# Substitutions in a nanobody against a universal stress protein

## The starting design

The target is a universal stress protein from Noviherbaspirillum, or possibly one domain of it.

Target sequence: MKILIALDGSDCSKLVQKYVTTHPALFDAPHDCMALTVVPDVPPHAAAVVGKNVVTNYIREEAEKVLSPVRRFFEENGYNIKTQFKHGHAPEIIAETATKGAYDLIVMGSHGHSALGSLVTGSVTAKVLAYCKVPVLIVR

Starting nanobody: EVQLVESGGGVVQPGGSLRLSCVASRIDVKEYLMAWYRQTPGNQRDWLATIRIDGKIVYADSVKGRFTVSRDNAKNTVYLQMNSLRPEDTALYYCRDNFFDYWGQGTLVTVSS

Predicted complex (target, then binder):
């Protein structure tokens, strides 16, 4: 089974990481897991001022802030989970990645950075559910 | 509150062996990710090995073949058997619960000729 794990470094996202470690039957071999983070685009006017190389390095650095601890966490717990970053509008990128990559499941938290402690589904999660038909496992 | 107590550290000659123990309270070691780390002065803690809830054991390359992790569920204890010890293994050794992020106080291992 191919599984896309969407992470943004929030507390809810860290709950997703811990859920993975308590369910090896789902997230270990032979299943193929990818951890994805999506960095928001730099506004076009700012991008034009600072140049493409600065924007590219900024996006990579922001993604690494999320993915470096994720890689260390999974490696130290015996999971061979690949990591990837993309940039853009998170719900669209997540849905597109899952659809074009023929993923069987999307795993994500109920919230991002702005809705900690709420029982209400966050805007990214709600939009992913609306944008694609790939099943979504929401960890809360 | 979870408590982890390491013991079994000491002074040993190069090539020697030592067995460390980590006794847990208020968690069942078979139901959580239990790991061993070590730290030398001025450095970050280095991961050594993890025993997963399914019983699979993962070792860092630096200790693979020399160190062995085991678990005694009846005693709620995780062990680190260290063989073929080298001076560079001198460190403070910690066990950790990787789910609740609890650490023990550490036990000192000194390997000196």
């Amino acid at each position: 089974m191919k599984i896309l794990i969407a992470l943004d470094g929030s507390d809810c996202s860290k709950l997703v990481q811990k859920y993975v470690t308590t369910h090896p039957a789902l997230f270990d071999a032979p299943h193929d897991c990818m951890a994805l983070t999506v960095v928001p685009d730099v506004p076009p006017h700012a991008a034009a001022v600072v140049g493409k190389n600065v924007v590219t390095n900024y996006i990579r650095e922001e993604a690494e802030k999320v993915l470096s601890p994720v890689r260390r966490f999974f490696e130290e717990n015996g999971y061979n989970i690949k990591t990837q970053f993309k940039h853009g509008h998170a719900p669209e990128i997540i849905a597109e990645t899952a659809t074009k990559g023929a993923y069987d499941l999307i795993v994500m938290g109920s919230h991002g950075h702005s809705a900690l402690g709420s029982l209400v589904t966050g805007s990214v999660t709600a939009k992913v559910l609306a944008y694609c038909k790939v099943p979504v496992l929401i960890v809360r | 509150e979870v408590q982890l107590v390491e013991s079994g550290g000491g002074v040993v000659q190069p090539g020697g062996s030592l067995r460390l123990s980590c006794v847990a309270s208020r968690i069942d070691v078979k139901e959580y990710l239990m790991a061993w780390y070590r730290q030398t002065p001025g450095n970050q803690r280095d991961w050594l090995a993890t025993i997963r809830i399914d019983g699979k054991i993962v070792y860092a390359d630096s200790v693979k073949g020399r160190f062995t992790v085991s678990r005694d569920n009846a005693k709620n204890t995780v062990y680190l058997q260290m063989n073929s010890l080298r001076p560079e293994d001198t460190a403070l050794y910690y066990c950790r619960d990787n789910f609740f992020d609890y650490w023990g106080q550490g036990t000192l291992v000194t390997v000196s000729s």

All structures and binding effects here come from computation, not measurement. Numbering is sequential along each chain and follows no antibody scheme.

The nanobody sits across two helical stretches of the target, one bearing K18, T21, T22 and P24, the other F73, E76 and N77. The target's D28, G78 and Y79 lie in adjoining loops.

From CDR1, L33 rests on the target's T21 and N77. Framework residues Y37 and W47 meet the target's E76, whose backbone accepts a hydrogen bond from T50 of CDR2. The rest of that loop reaches the target's T22, P24 and loop residues, with R52 forming a salt bridge to its D28. In CDR3, F99 and D101 engage the target's K18.

Each step is compared with the baseline, the best design up to that point.

## Step 1: N98→Y and F100→L

Provided N98→Y and F100→L are present, the binder's hold on the target is predicted to tighten. In CDR3, N98 only grazes the target's F73 and N77, whereas Y98 lays its ring against F73 and hydrogen-bonds to E76. Position 100 makes no lasting contact before or after, so tyrosine is the likelier cause, though the pair is not separated. Neighboring contacts also shift, with the binder's L33 now reaching the target's F73. Both substitutions enter the baseline.

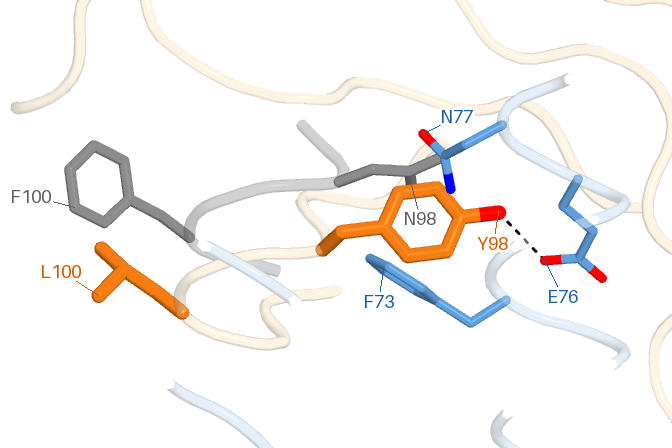
N98→Y and F100→L near the target's F73, E76 and N77, with old side chains gray, new ones orange and target residues blue. Throughout, dashed lines are the polar contacts of just the one model drawn; the text counts only contacts that most of the models share.

## Step 2: T50→L, I53→Y and F99→S

Computed against the baseline, T50→L, I53→Y and F99→S are strongly negative for binding. The variant has no reliable placement on the target. Leucine cannot reproduce T50's hydrogen bond to the target's E76 backbone, serine lacks F99's surface for covering its K18 and T22, and tyrosine adds bulk to CDR2. Any of these could contribute, and none is kept.

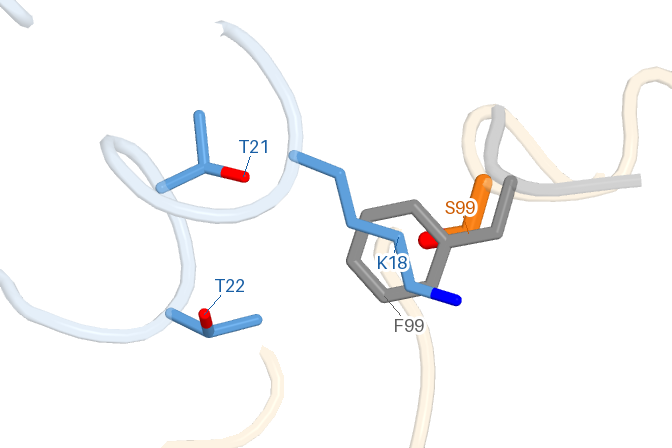
F99→S, laid onto the earlier pose, beside the target's K18, T21 and T22.

## Step 3: F99→Y

The way I read the prediction, F99→Y is a loss for binding. F99 lies against the target's K18 and T22. Tyrosine keeps K18 and gains a backbone hydrogen bond to it, but leaves T22, which the binder's I53 now touches. The added hydroxyl may fit this spot poorly. F99 stays.

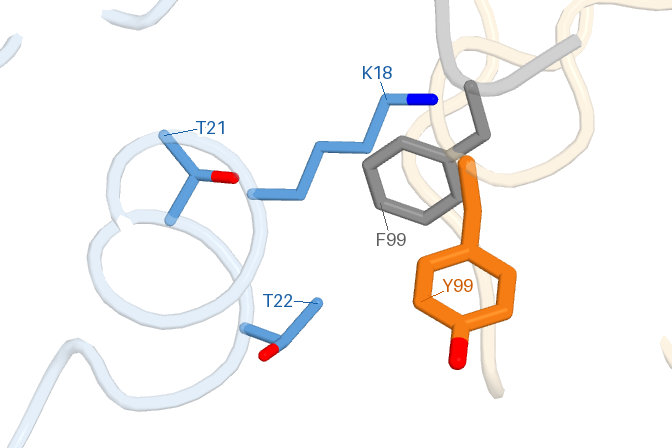
F99→Y beside the target's K18, T21 and T22.

## Step 4: L33→P

With L33→P in CDR1, the predicted hold tightens. Leucine touches the target's T21, F73 and N77, while proline touches only T21. Meanwhile the binder's I53 settles onto the target's T22 and P24, and its Y98 onto E76. A compact, rigid residue may let its neighbors seat better. P33 is carried forward.

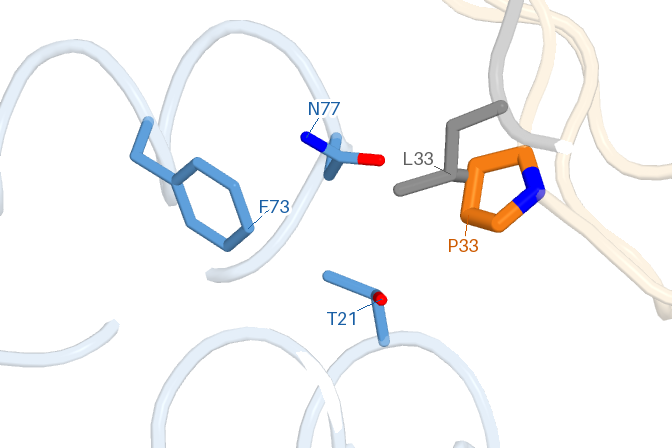
L33→P with the target's T21, F73 and N77.

## Step 5: V29→I and K30→S

For V29→I and K30→S, the computed outcome is essentially flat. Neither CDR1 position has a persistent target contact in either form, which probably explains the indifference. The baseline is unchanged.

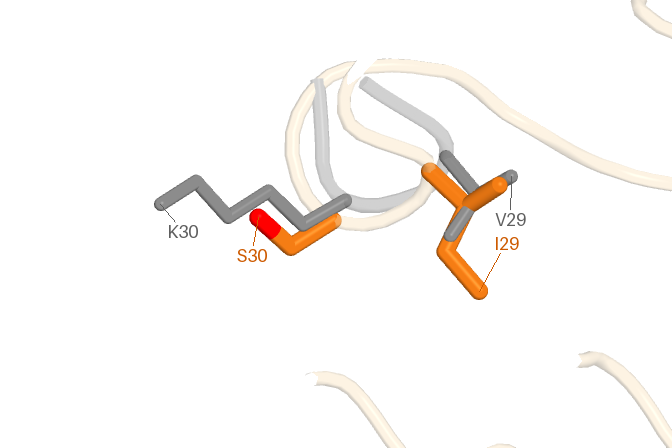
V29→I and K30→S, with no target residue close enough to be drawn.

## Step 6: D28→P, I57→Q and F99→I

I read the binder's D28→P, I57→Q and F99→I as a predicted gain. Its positions 28, in CDR1, and 57, in CDR2, stay clear of the target. Isoleucine at 99 does what phenylalanine does in the baseline, covering the target's K18 and T22 with a backbone hydrogen bond to K18. The contacts do not explain the gain, and no single substitution can take the credit. All three join the baseline.

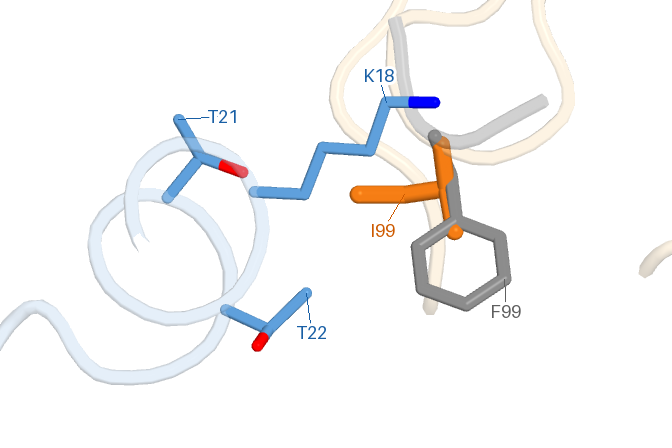
F99→I beside the target's K18, T21 and T22.

## Step 7: R52→G

Once R52→G is present, the hold is expected to loosen sharply. The CDR2 arginine forms a salt bridge with the target's D28, hydrogen-bonds to the backbone of N77 and G78, and lies along N77 and Y79. Glycine has no side chain for this work, and no dependable pose emerges. R52 appears to be an anchor and is retained.

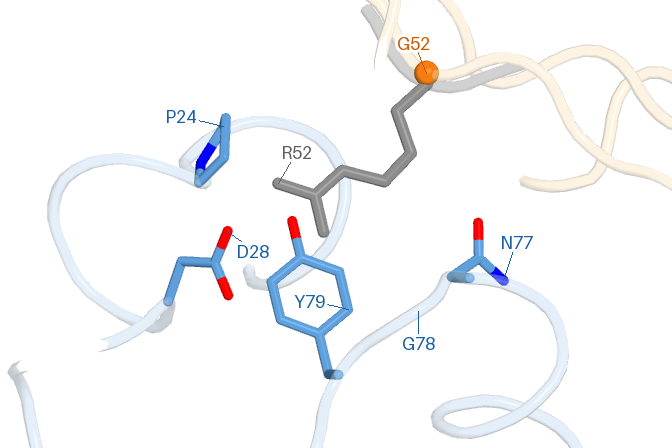
R52→G, laid onto the earlier pose, with the target's P24, D28, N77, G78 and Y79.

## Step 8: D101→G

Against the baseline, D101→G computes as negative for binding. Aspartate pairs its charge with the target's K18, while glycine makes no steady contact. The missing salt bridge is the simplest explanation, although glycine may also make CDR3 more flexible. D101 stays.

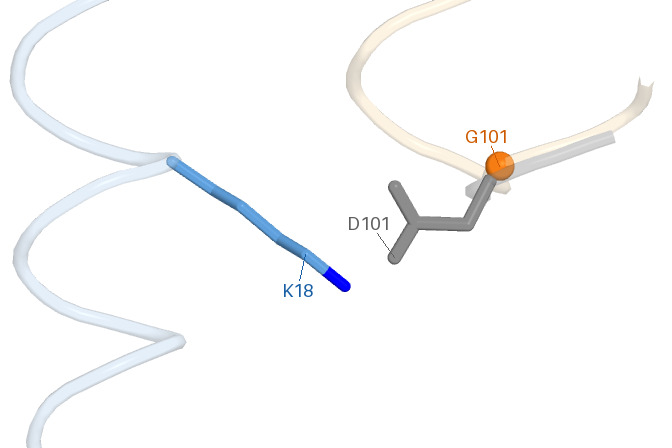
D101→G opposite the target's K18.

## Step 9: Y98→E

As I see it, Y98→E is a large predicted loss. Tyrosine covers the target's F73 and N77 and hydrogen-bonds to E76. Glutamate gives all this up and brings a negative charge close to E76, so repulsion probably compounds the lost packing. The binder's P33 also leaves the target's T21. Y98 stays.

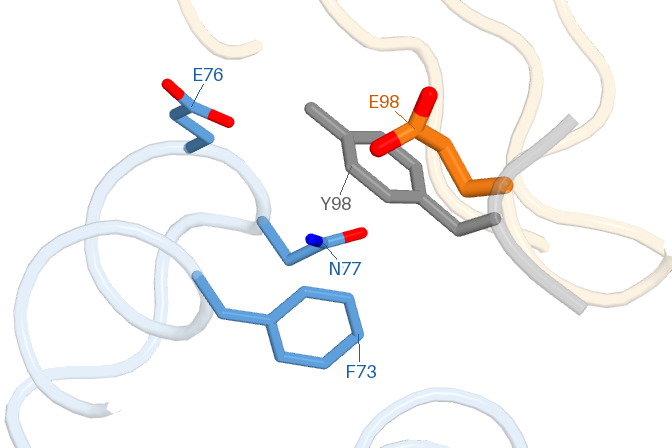
Y98→E near the target's F73, E76 and N77.

## Step 10: T50→V

Provided T50→V is present, the modelled hold loosens greatly. Valine has nearly the shape of threonine, with a methyl in place of the hydroxyl, so the comparison largely isolates that polar group. The hydrogen bond to the target's E76 backbone disappears, and valine only brushes E76 and N77. The binder's R52 also loses its bond to the target's G78, suggesting that the hydroxyl helps position CDR2. T50 is kept.

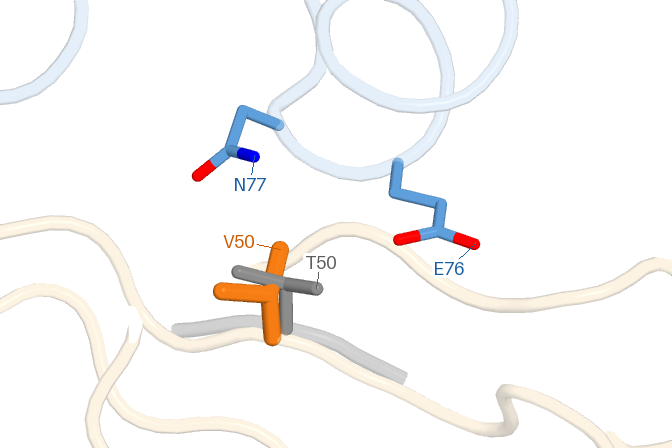
T50→V beside the target's E76 and N77.

## Step 11: R52→N, I53→Q and Y98→S

The computed effect of R52→N, I53→Q and Y98→S is strongly negative. N52 holds the target's N77 but no longer engages D28, G78 or Y79. Q53 trades packing on the target's P24 for hydrogen bonds to T21 and T22, and S98 retains only F73. The binder's K56 picks up a salt bridge to the target's D28, but the new polar contacts apparently cannot replace those lost. The set is dropped.

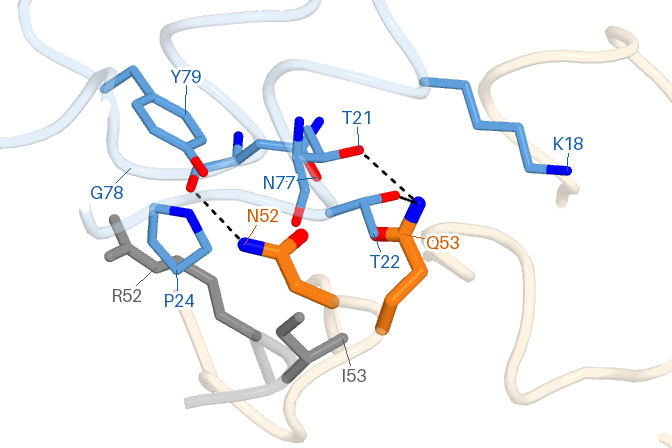
R52→N and I53→Q with the target's K18, T21, T22, P24, N77, G78 and Y79.

## Step 12: I99→W

I take I99→W as a loss for predicted binding. Tryptophan keeps isoleucine's packing on the target's K18 and T22 and the backbone hydrogen bond to K18. The contacts alone give no reason, though the large ring may be harder to accommodate. I99 remains.

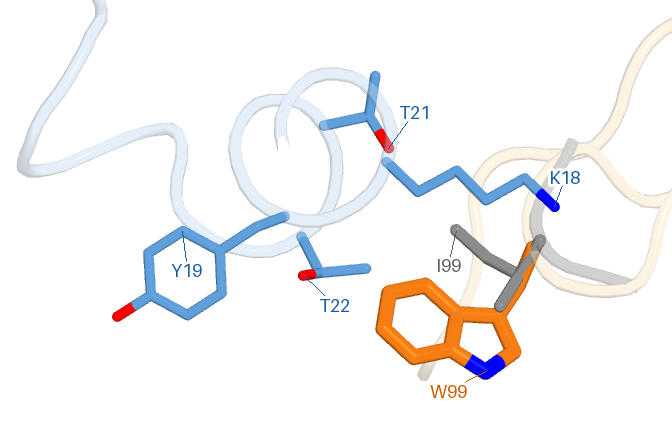
I99→W among the target's K18, Y19, T21 and T22.

## Step 13: Y98→Q, I99→F and D101→E

With Y98→Q, I99→F and D101→E in CDR3, the predicted hold loosens. Q98 touches the target's N77 but loses F73 and E76. F99 keeps the packing on the target's K18 and T22 without the backbone bond, and E101 preserves the salt bridge to K18. Losing tyrosine is a plausible cause, but it is not isolated here. The baseline stands.

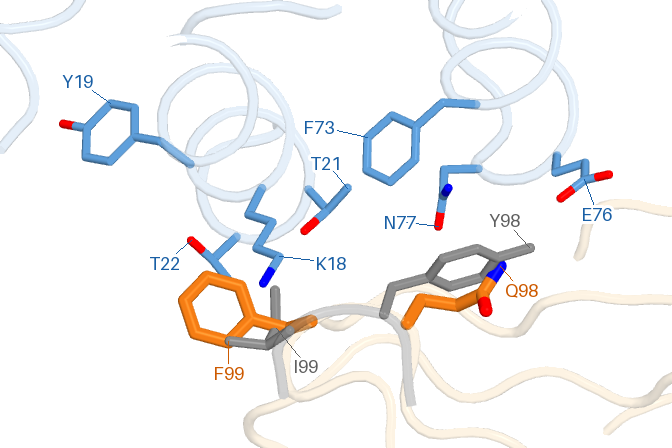
I99→F and Y98→Q with the target's K18, Y19, T21, T22, F73, E76 and N77.

## Step 14: T50→A, Y98→I and D101→W

Computed against the baseline, T50→A, Y98→I and D101→W are heavily negative. No trustworthy pose results. Together they remove the groups that bond to the target's E76 backbone, its E76 side chain and its K18, so the cost cannot be divided among them. None is carried forward.

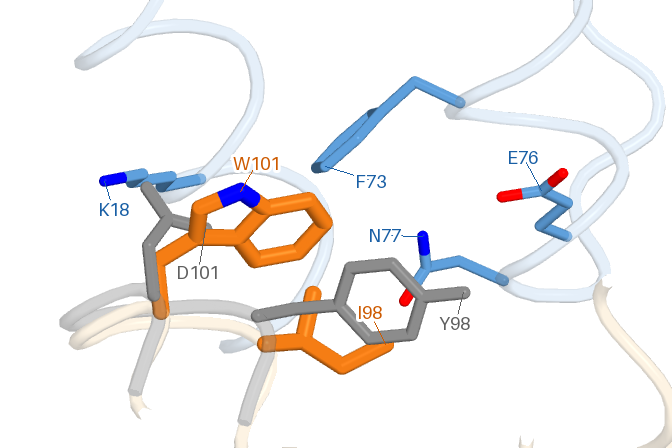
Y98→I and D101→W with the target's K18, F73, E76 and N77.

## Step 15: T50→I and Y98→N

In my reading, T50→I and Y98→N are a predicted loss. I50 rests on the target's N77 and cannot bond to the E76 backbone, while N98 gives up the packing on F73 and N77. The binder's N98 and W47 now hydrogen-bond to that backbone, which may be why the loss is milder than with T50→V. Neither substitution is kept.

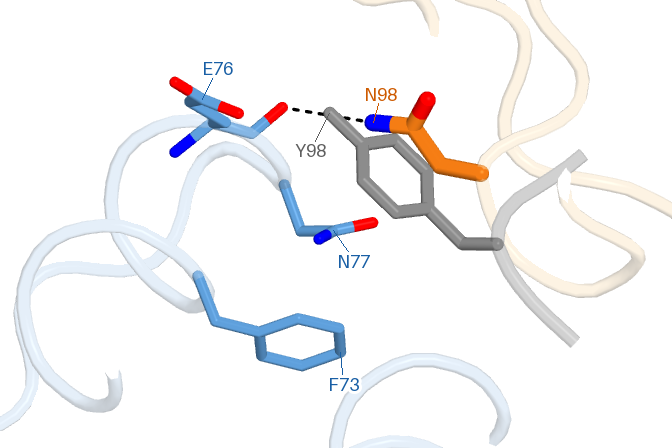
Y98→N near the target's F73, E76 and N77.

## Step 16: Y98→H and D101→W

Provided Y98→H and D101→W are present, the hold is expected to loosen. H98 touches and hydrogen-bonds to the target's N77 but leaves F73 and E76. W101 reaches F73, at the price of the salt bridge to the target's K18. Covering F73 from another position seems insufficient compensation, and the baseline is retained.

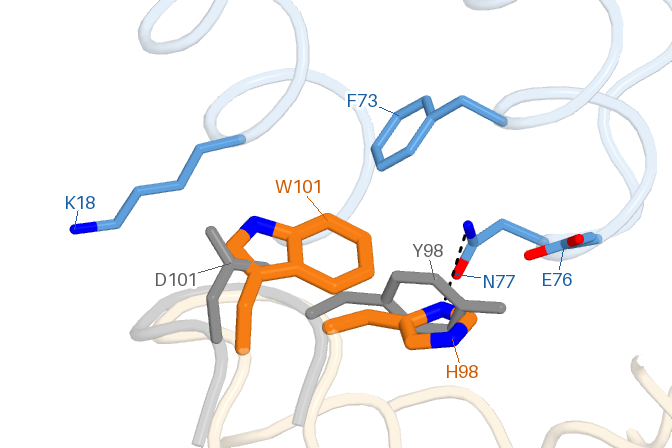
Y98→H and D101→W with the target's K18, F73, E76 and N77.

## Step 17: I99→Y

For I99→Y, the computed outcome is negative. Tyrosine keeps both the packing and the backbone bond at the target's K18 but loses T22, as in step 3, again suggesting a poor fit. The binder's R52 also loses its bond to the target's G78. I99 stays.

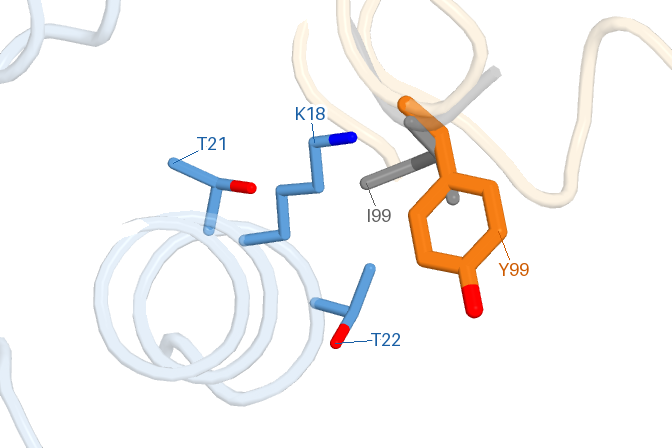
I99→Y beside the target's K18, T21 and T22.

## The resulting design

The best design is the one from step 6, carrying D28→P, L33→P, I57→Q, N98→Y, F99→I and F100→L. It is predicted to bind far better than the start, and its interface is modelled with confidence.

Final nanobody: EVQLVESGGGVVQPGGSLRLSCVASRIPVKEYPMAWYRQTPGNQRDWLATIRIDGKQVYADSVKGRFTVSRDNAKNTVYLQMNSLRPEDTALYYCRDYILDYWGQGTLVTVSS

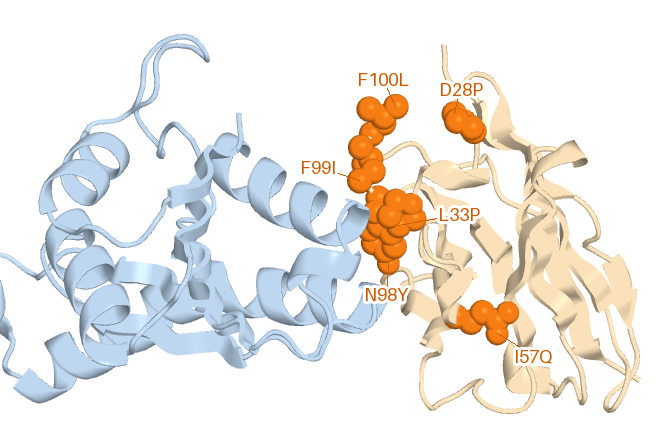
The whole final complex, with the target pale blue, the binder pale orange and side chains that differ from the start as orange spheres.

## What this target wants

Around the target's F73, E76 and N77, the predictions favor tyrosine at binder position 98, combining an aromatic face with a hydrogen-bond donor, and threonine at 50, offering a hydroxyl to the E76 backbone. The binder's Y37 and W47 also meet E76, but are never varied.

At the target's loops, they favor a long, positive arginine at 52, able to reach both D28 and the backbone of N77 and G78. At the other helix, they favor an acid at 101 opposite K18, a moderately sized hydrophobic residue such as isoleucine at 99, and proline at 33 against T21.

They disfavor negative charge at 98, nonpolar replacements at 50, glycine at 52 or 101, and tyrosine or tryptophan at 99.